# An antibody Fv against a plant U-box protein

The surface this antibody covers is made mostly of loops, flanked by short stretches of helix, and belongs to a U-box domain-containing protein from Pentapetalae. Every structure and binding effect here is computed by a prediction model, not measured.

Target: MDDIEVPTYFICPISLQIMKDPVTAATGITYDRESIEHWLLTCKNTTCPVTQQPLPPDSDLTPNHTLRRLIQAWCIDNASLGVDRIPIDPETFPRQIPFL

Starting design and first lead: VH: EVQLQESGPSLVKPSQTLSLTCSVTGDSISFIGWSWIRKFPGNKLEYMGYINSSGDTKYHPSLKSRISITRDTSKNQHYLQLSSVTTEDTATYYCANSIMTYWGEGTLVTVSA VL: DIVLTQSPATLSVTPGDSVSLSCRASQSIGDYLHWYQQKSHESPRLLIKYTDELQSGIPSRFSGSGSGTDFTLSINSVETEDFGMYFCQQTASRRWTFGGGTKLEIK

Binder residues are marked VH or VL and numbered sequentially along each chain. Unmarked residues are the target's.

## CDR-L3 and CDR-H3

The starting design has no reliably modelled pose. What does VL Ala92 to Lys do?

Prediction: A predicted loss. The pose stays uncertain, so contacts cannot explain it.

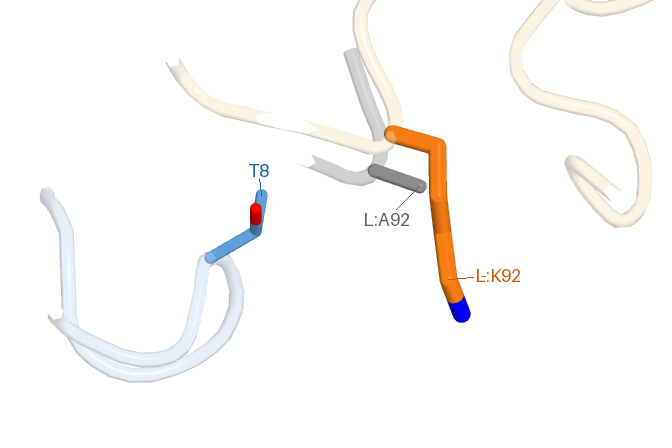
VL Ala92 to Lys near Thr8, with the old side chain gray, the new one orange and target residues blue. Only one of the repeated predictions is pictured each time, with dashes for its possible hydrogen bonds; the description keeps to bonds found in a majority of the models.

What about VH Thr101 to Asn, where the original contacts are likewise unknown?

Prediction: A predicted gain makes this the current lead. A pose emerges with VH Asn101 grazing Pro49 and Gln52; its amide may suit this loop's exposed polar groups.

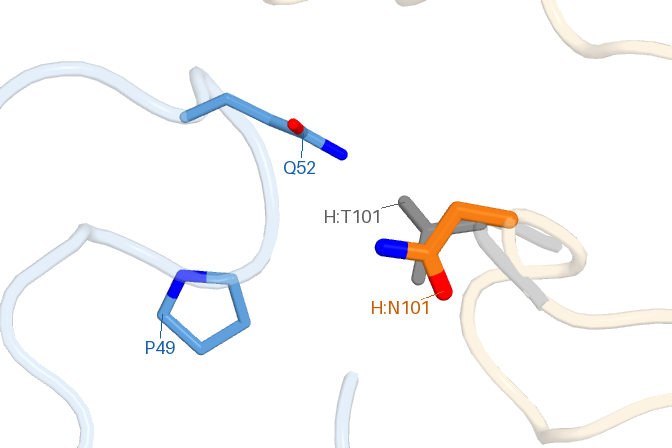
VH Thr101 to Asn beside Pro49 and Gln52.

## Around His38 and the Ile14 loop

VH Phe31 rests against His38. How does VH Phe31 to Gly fare?

Prediction: It brings a predicted loss. Glycine only skims Ile14, Ser15, Ser35 and His38. A new salt bridge from VH Lys58 to Asp3 apparently cannot make up for leaving His38 without an aromatic partner.

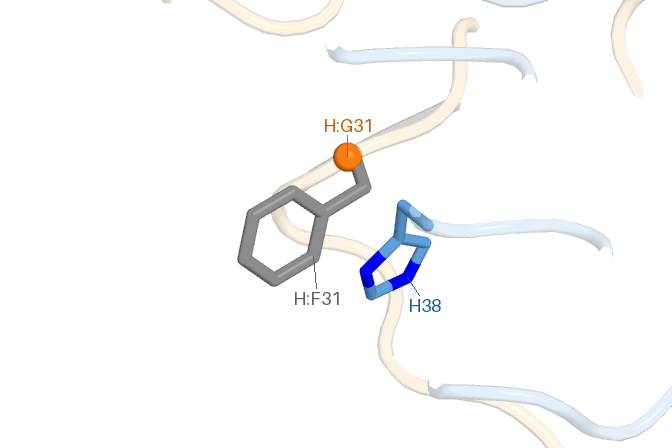
VH Phe31 to Gly beside His38.

VH Ser53 hydrogen-bonds to Ser15 and Gln17, VH Ser54 bonds to Gln17, and VL Arg95 has no stable partner. What follows from VH Ser53 to Tyr, VH Ser54 to Tyr and VL Arg95 to Gly?

Prediction: The predicted loss is large, and the pose becomes unreliable. Two rings may crowd a site that fits small hydroxyl side chains, though no substitution is isolated.

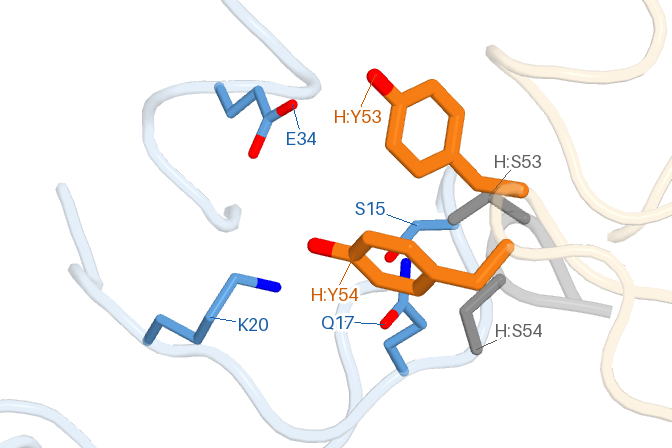
VH Ser53 to Tyr and VH Ser54 to Tyr, overlaid on the earlier pose near Ser15 and Gln17.

VH Gly33 bonds backbone to backbone with Ile14, VH Ser98 bonds to the Pro13 and Ile14 backbone, and VL Tyr50 lies against Val50. What of VH Gly33 to Ser, VH Ser98 to Asn and VL Tyr50 to Gly?

Prediction: Together they give a large predicted loss, with no dependable pose. Added bulk against the target's backbone, the missing ring, or both could be responsible.

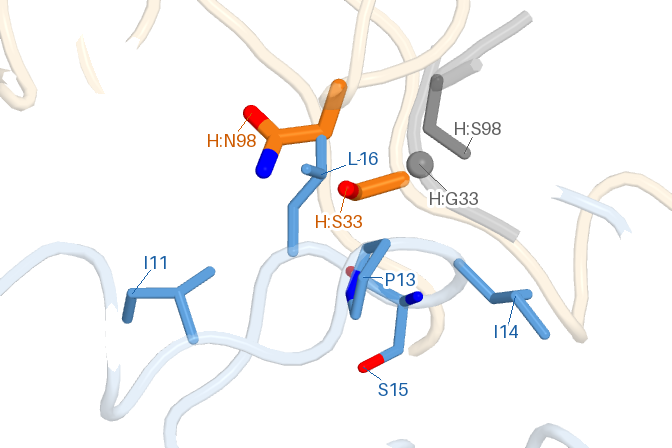
VH Gly33 to Ser and VH Ser98 to Asn, overlaid on the earlier pose near Pro13, Ile14 and Leu16.

## The helices bearing Thr8 and Trp39

VL Thr91 just reaches Thr8. Does VL Thr91 to Asp matter?

Prediction: Yes, it is a predicted gain and is kept. VL Asp91 bonds to Thr8 through its own backbone, while VL Arg94 trades a bond to Ile4 for packing against Glu5. The benefit may lie in how the loop settles.

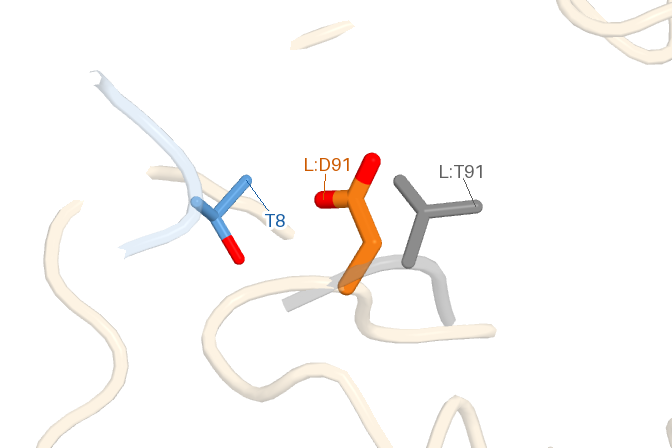
VL Thr91 to Asp beside Thr8.

VL Ala92 also bonds to Thr8 through its backbone. What happens with VL Ala92 to Tyr?

Prediction: Essentially no change, so the current lead stands. The bond persists, plausibly because it needs no side chain atoms from the binder.

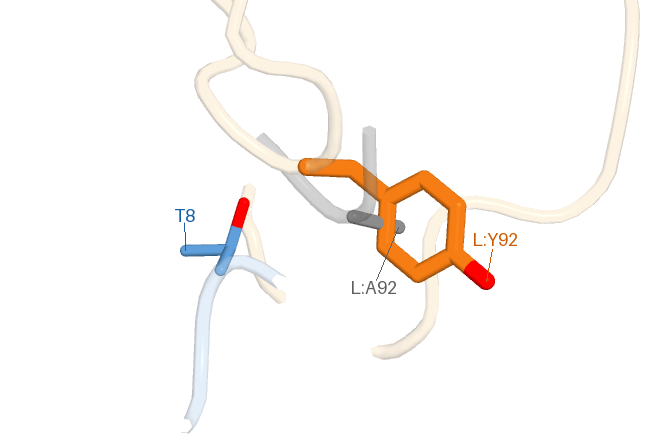
VL Ala92 to Tyr beside Thr8.

VH Ile32 brushes Ile14, Ser15 and Trp39. What does VH Ile32 to Val do?

Prediction: The result is neutral, and valine is not adopted. It brushes only Ile14, suggesting that the lost contacts contribute little.

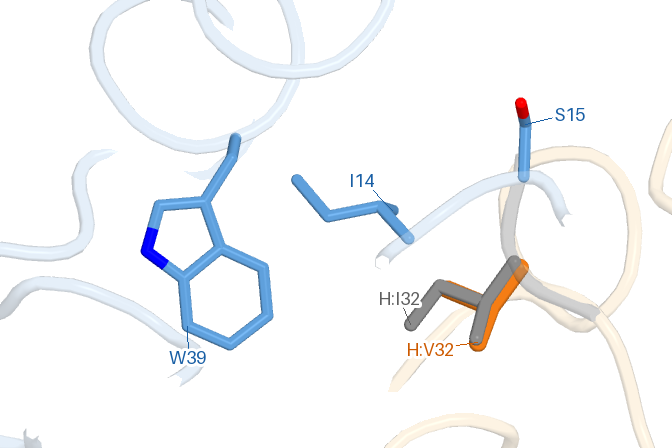
VH Ile32 to Val near Ile14, Ser15 and Trp39.

## The Pro49 loop and the flanking helices

VH Ile99 covers Pro49 and Val50, VL Gly30 has no lasting contact, and VL Tyr32 leans on Thr8. How do VH Ile99 to Val, VL Gly30 to Asp and VL Tyr32 to Phe fare?

Prediction: All three join the current lead with a predicted gain. VH Val99 retains Val50, VL Asp30 hydrogen-bonds to Tyr9, and VL Phe32 spans Thr8 and Tyr9. New bonds also link VH Asn101 to the Pro49 backbone and VL Arg94 to Thr8. Engaging Tyr9 may help, but the credit cannot be divided.

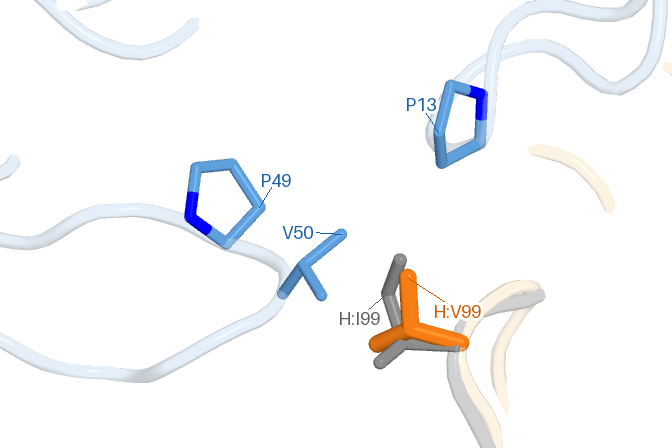
VH Ile99 to Val near Pro13, Pro49 and Val50.

VH Asp27 lightly touches Trp39 and Cys43. What comes of VH Asp27 to Phe?

Prediction: Little changes, and aspartate stays. The ring settles on Trp39 and VH Ile32 on Ile14; the contacts do not explain why this yields no advantage.

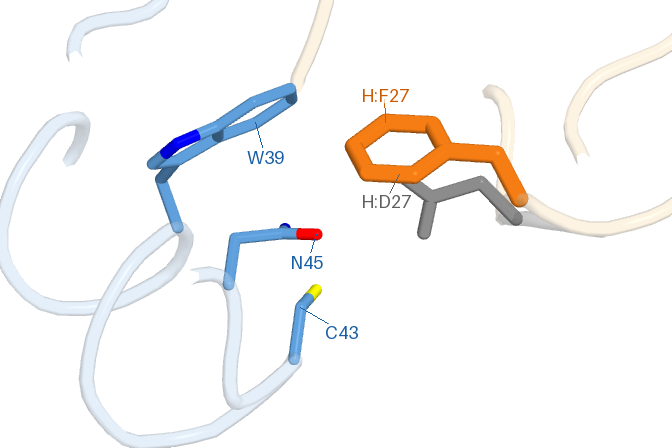
VH Asp27 to Phe near Trp39, Cys43 and Asn45.

VH Asn101 hydrogen-bonds to the Pro49 backbone. What about VH Asn101 to Leu?

Prediction: A large predicted loss follows. Leucine packs against Gln52, and VL Arg94 loses its Thr8 bond. Though similar in size to asparagine, leucine has no side chain hydrogen bond donor, which probably outweighs new contacts from VH Lys64 to Asp3 and VH Val99 to Pro49.

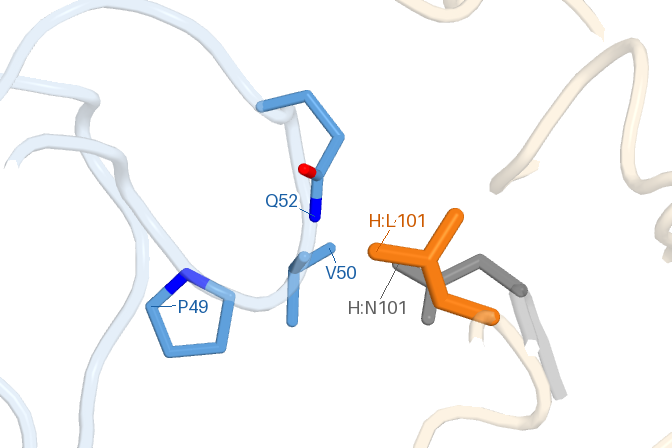
VH Asn101 to Leu near Pro49, Val50 and Gln52.

## Around Leu16 and Gln17

VL Trp96 presses against Leu16. What is the effect of VL Trp96 to Met?

Prediction: Methionine gives a predicted gain and is carried forward. It makes no consistent target contact, so the contacts leave this unexplained; a slimmer, flexible side chain might ease crowding.

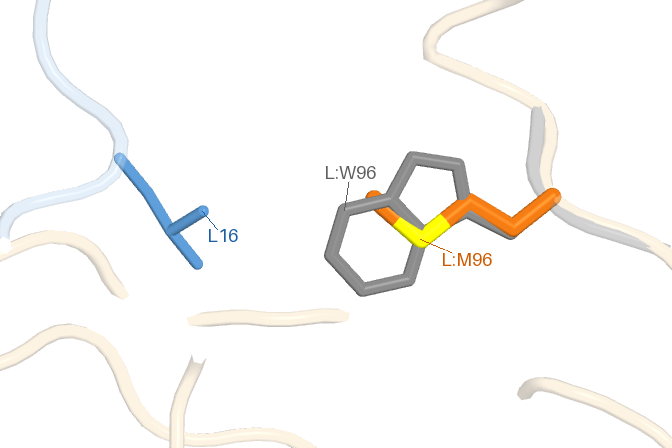
VL Trp96 to Met beside Leu16.

VH Phe31 sits on His38, VH Ser54 sits on Gln17, and VH Tyr102 grazes Gln52. What results from VH Phe31 to Ser, VH Ser54 to Tyr and VH Tyr102 to Val?

Prediction: The design shows a large predicted loss. VH Ser31 hydrogen-bonds to His38, VH Tyr54 meets Gln17 and Arg85 and bonds to Lys20, and VH Val102 loses touch. Exposed hydrogen bonds compete with water and may not repay the lost ring at His38, though any of the three could be responsible.

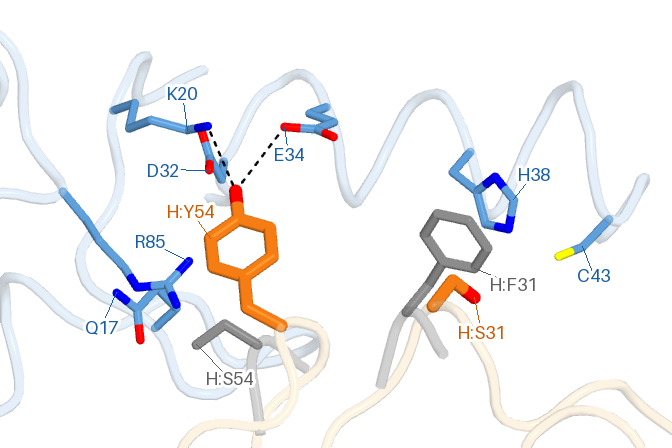
VH Phe31 to Ser and VH Ser54 to Tyr near Gln17, Lys20, His38 and Arg85.

VH Gly33 pairs its backbone with that of Ile14. How does VH Gly33 to Arg fare?

Prediction: This is a large predicted loss, leaving no trustworthy pose. Backbones this close probably leave no room for arginine.

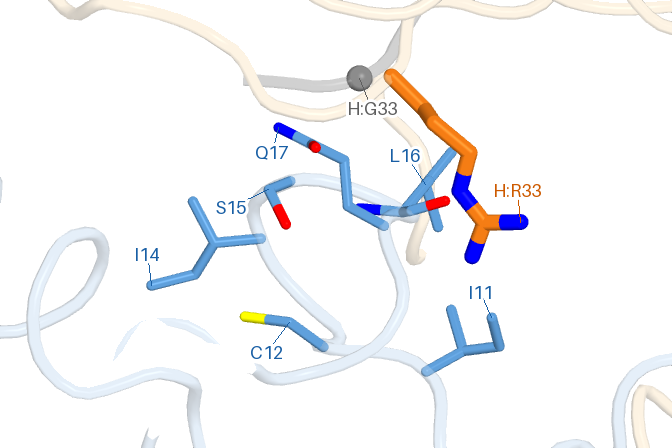
VH Gly33 to Arg, overlaid on the earlier pose near Ile14, Ser15 and Leu16.

VH Lys58 skims Asp3 and Ile4, VH Ser98 bonds to the Pro13 and Ile14 backbone, and VL Phe32 covers Thr8 and Tyr9. What of VH Lys58 to Asn, VH Ser98 to Leu and VL Phe32 to Tyr?

Prediction: The pose becomes uncertain, with a large predicted loss. VH Leu98 is a plausible but unproven cause, since it adds bulk and removes a bonding hydroxyl.

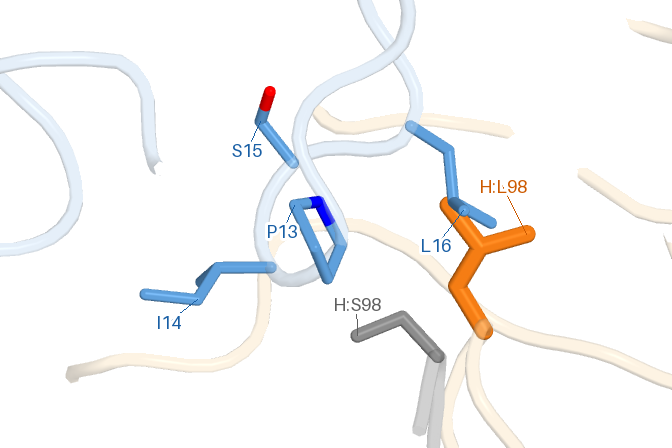
VH Ser98 to Leu, overlaid on the earlier pose near Pro13, Ile14 and Leu16.

## The patch of Ile14, His38 and Trp39

VH Ile32 brushes Ile14, Ser15 and Trp39, VH Tyr50 rests on Leu16, and VH Tyr102 grazes Gln52. What do VH Ile32 to Phe, VH Tyr50 to Met and VH Tyr102 to Gln do?

Prediction: The design is about level with the current lead and is set aside. VH Phe32 packs against Ile14, His38 and Trp39, VH Met50 keeps Leu16, and VH Gln102 has no stable partner. VL Arg94 releases Thr8 and Ile11, perhaps cancelling the added packing.

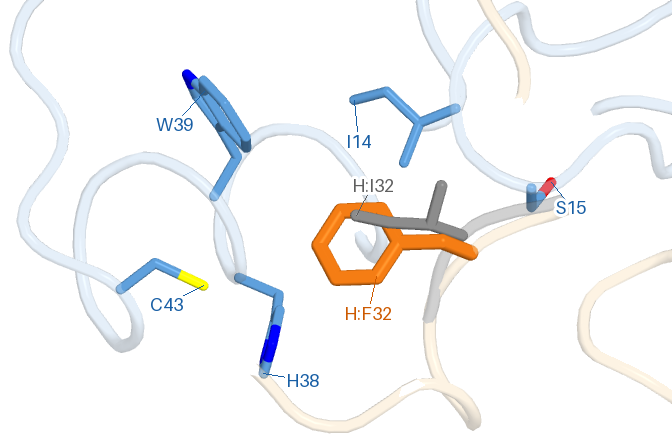
VH Ile32 to Phe near Ile14, His38 and Trp39.

VH Phe31 lies on His38, VH Ile32 is only loosely engaged, and VL Gln55 bonds to the Val50 backbone. How about VH Phe31 to Gly, VH Ile32 to Phe and VL Gln55 to Leu?

Prediction: A predicted gain carries all three into the current lead. VH Phe32 contacts Ile14, His38, Trp39 and Cys43, the VH Ser30 backbone bonds to His38, and VL Leu55 meets Thr51. VH Gly31, unfavorable alone in an earlier lead, may be tolerated because the neighboring ring now covers His38.

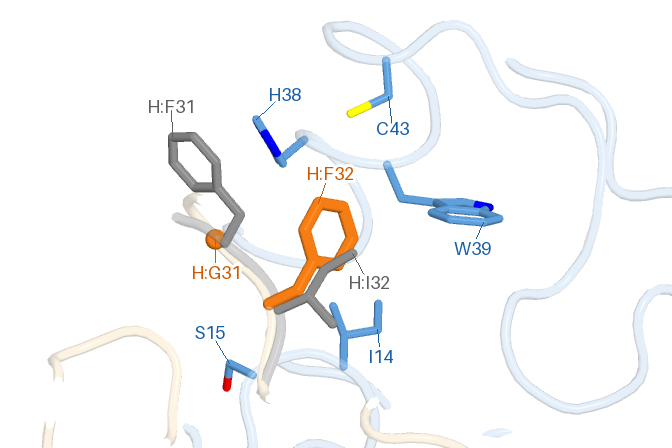
VH Phe31 to Gly and VH Ile32 to Phe near Ile14, His38, Trp39 and Cys43.

VH Phe32 covers that patch, VH Gly33 bonds to Ile14, and VL Tyr50 now rests on Ile29. What follows from VH Phe32 to Tyr, VH Gly33 to Ser and VL Tyr50 to Trp?

Prediction: The outcome is a large predicted loss. VH Tyr32 lacks the Cys43 contact, VH Ser33 adds bonds to the Ile14 and Ser15 backbone, and VL Trp50 adds Val50. VL Leu54 loses Gln53, and VL Arg94 stops packing against Glu5. Three larger residues may strain the fit, but the contacts identify no clear cause.

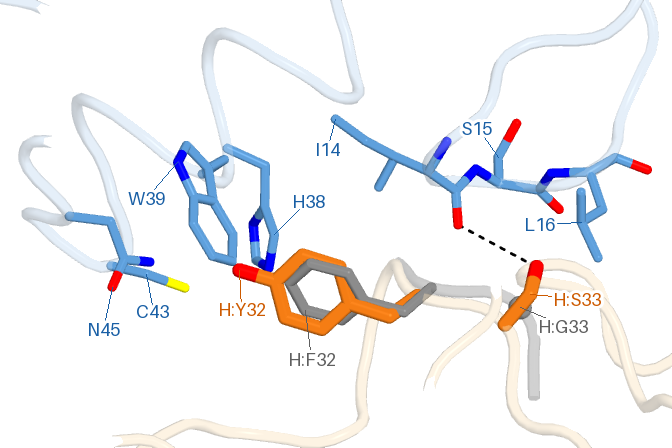
VH Phe32 to Tyr and VH Gly33 to Ser near Ile14, Ser15, His38 and Trp39.

## The whole interface

The best design, a large predicted gain over the start with a confidently modelled interface, carries VH Gly31, VH Phe32, VH Val99, VH Asn101, VL Asp30, VL Phe32, VL Leu55, VL Asp91 and VL Met96.

Final design: VH: EVQLQESGPSLVKPSQTLSLTCSVTGDSISGFGWSWIRKFPGNKLEYMGYINSSGDTKYHPSLKSRISITRDTSKNQHYLQLSSVTTEDTATYYCANSVMNYWGEGTLVTVSA VL: DIVLTQSPATLSVTPGDSVSLSCRASQSIDDFLHWYQQKSHESPRLLIKYTDELLSGIPSRFSGSGSGTDFTLSINSVETEDFGMYFCQQDASRRMTFGGGTKLEIK

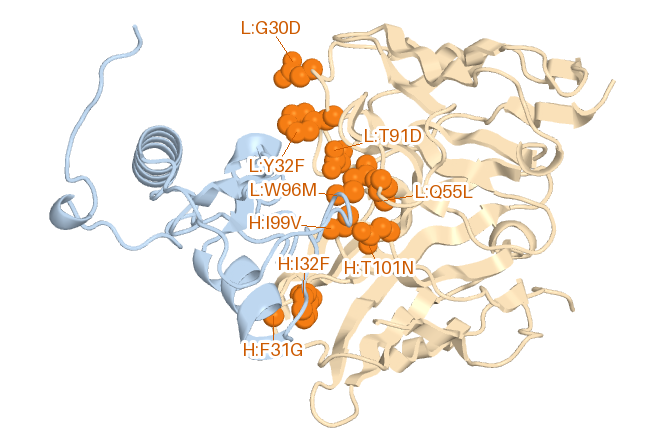
The final complex, with the target pale blue, the binder pale orange and side chains that differ from the start as orange spheres.

The predictions favor small residues along the target's Pro13 to Gln17 loop, where VH Gly33, VH Ser53 and VH Ser98 hydrogen-bond to its backbone. At the Pro49 loop they favor the amide of VH Asn101, with aliphatic packing nearby from VH Val99 and VL Leu55. The favored combinations put a ring against each helix: VH Phe32 on His38 and Trp39, and VL Phe32 on Thr8 and Tyr9, supported by hydrogen bonds from VL Asp30 and VL Asp91. Methionine is preferred to tryptophan at VL position 96.

They disfavor leucine at VH position 101, arginine at VH position 33, leaving His38 without a ring, and combinations that enlarge the small residues facing the Ile14 loop, even when these add contacts.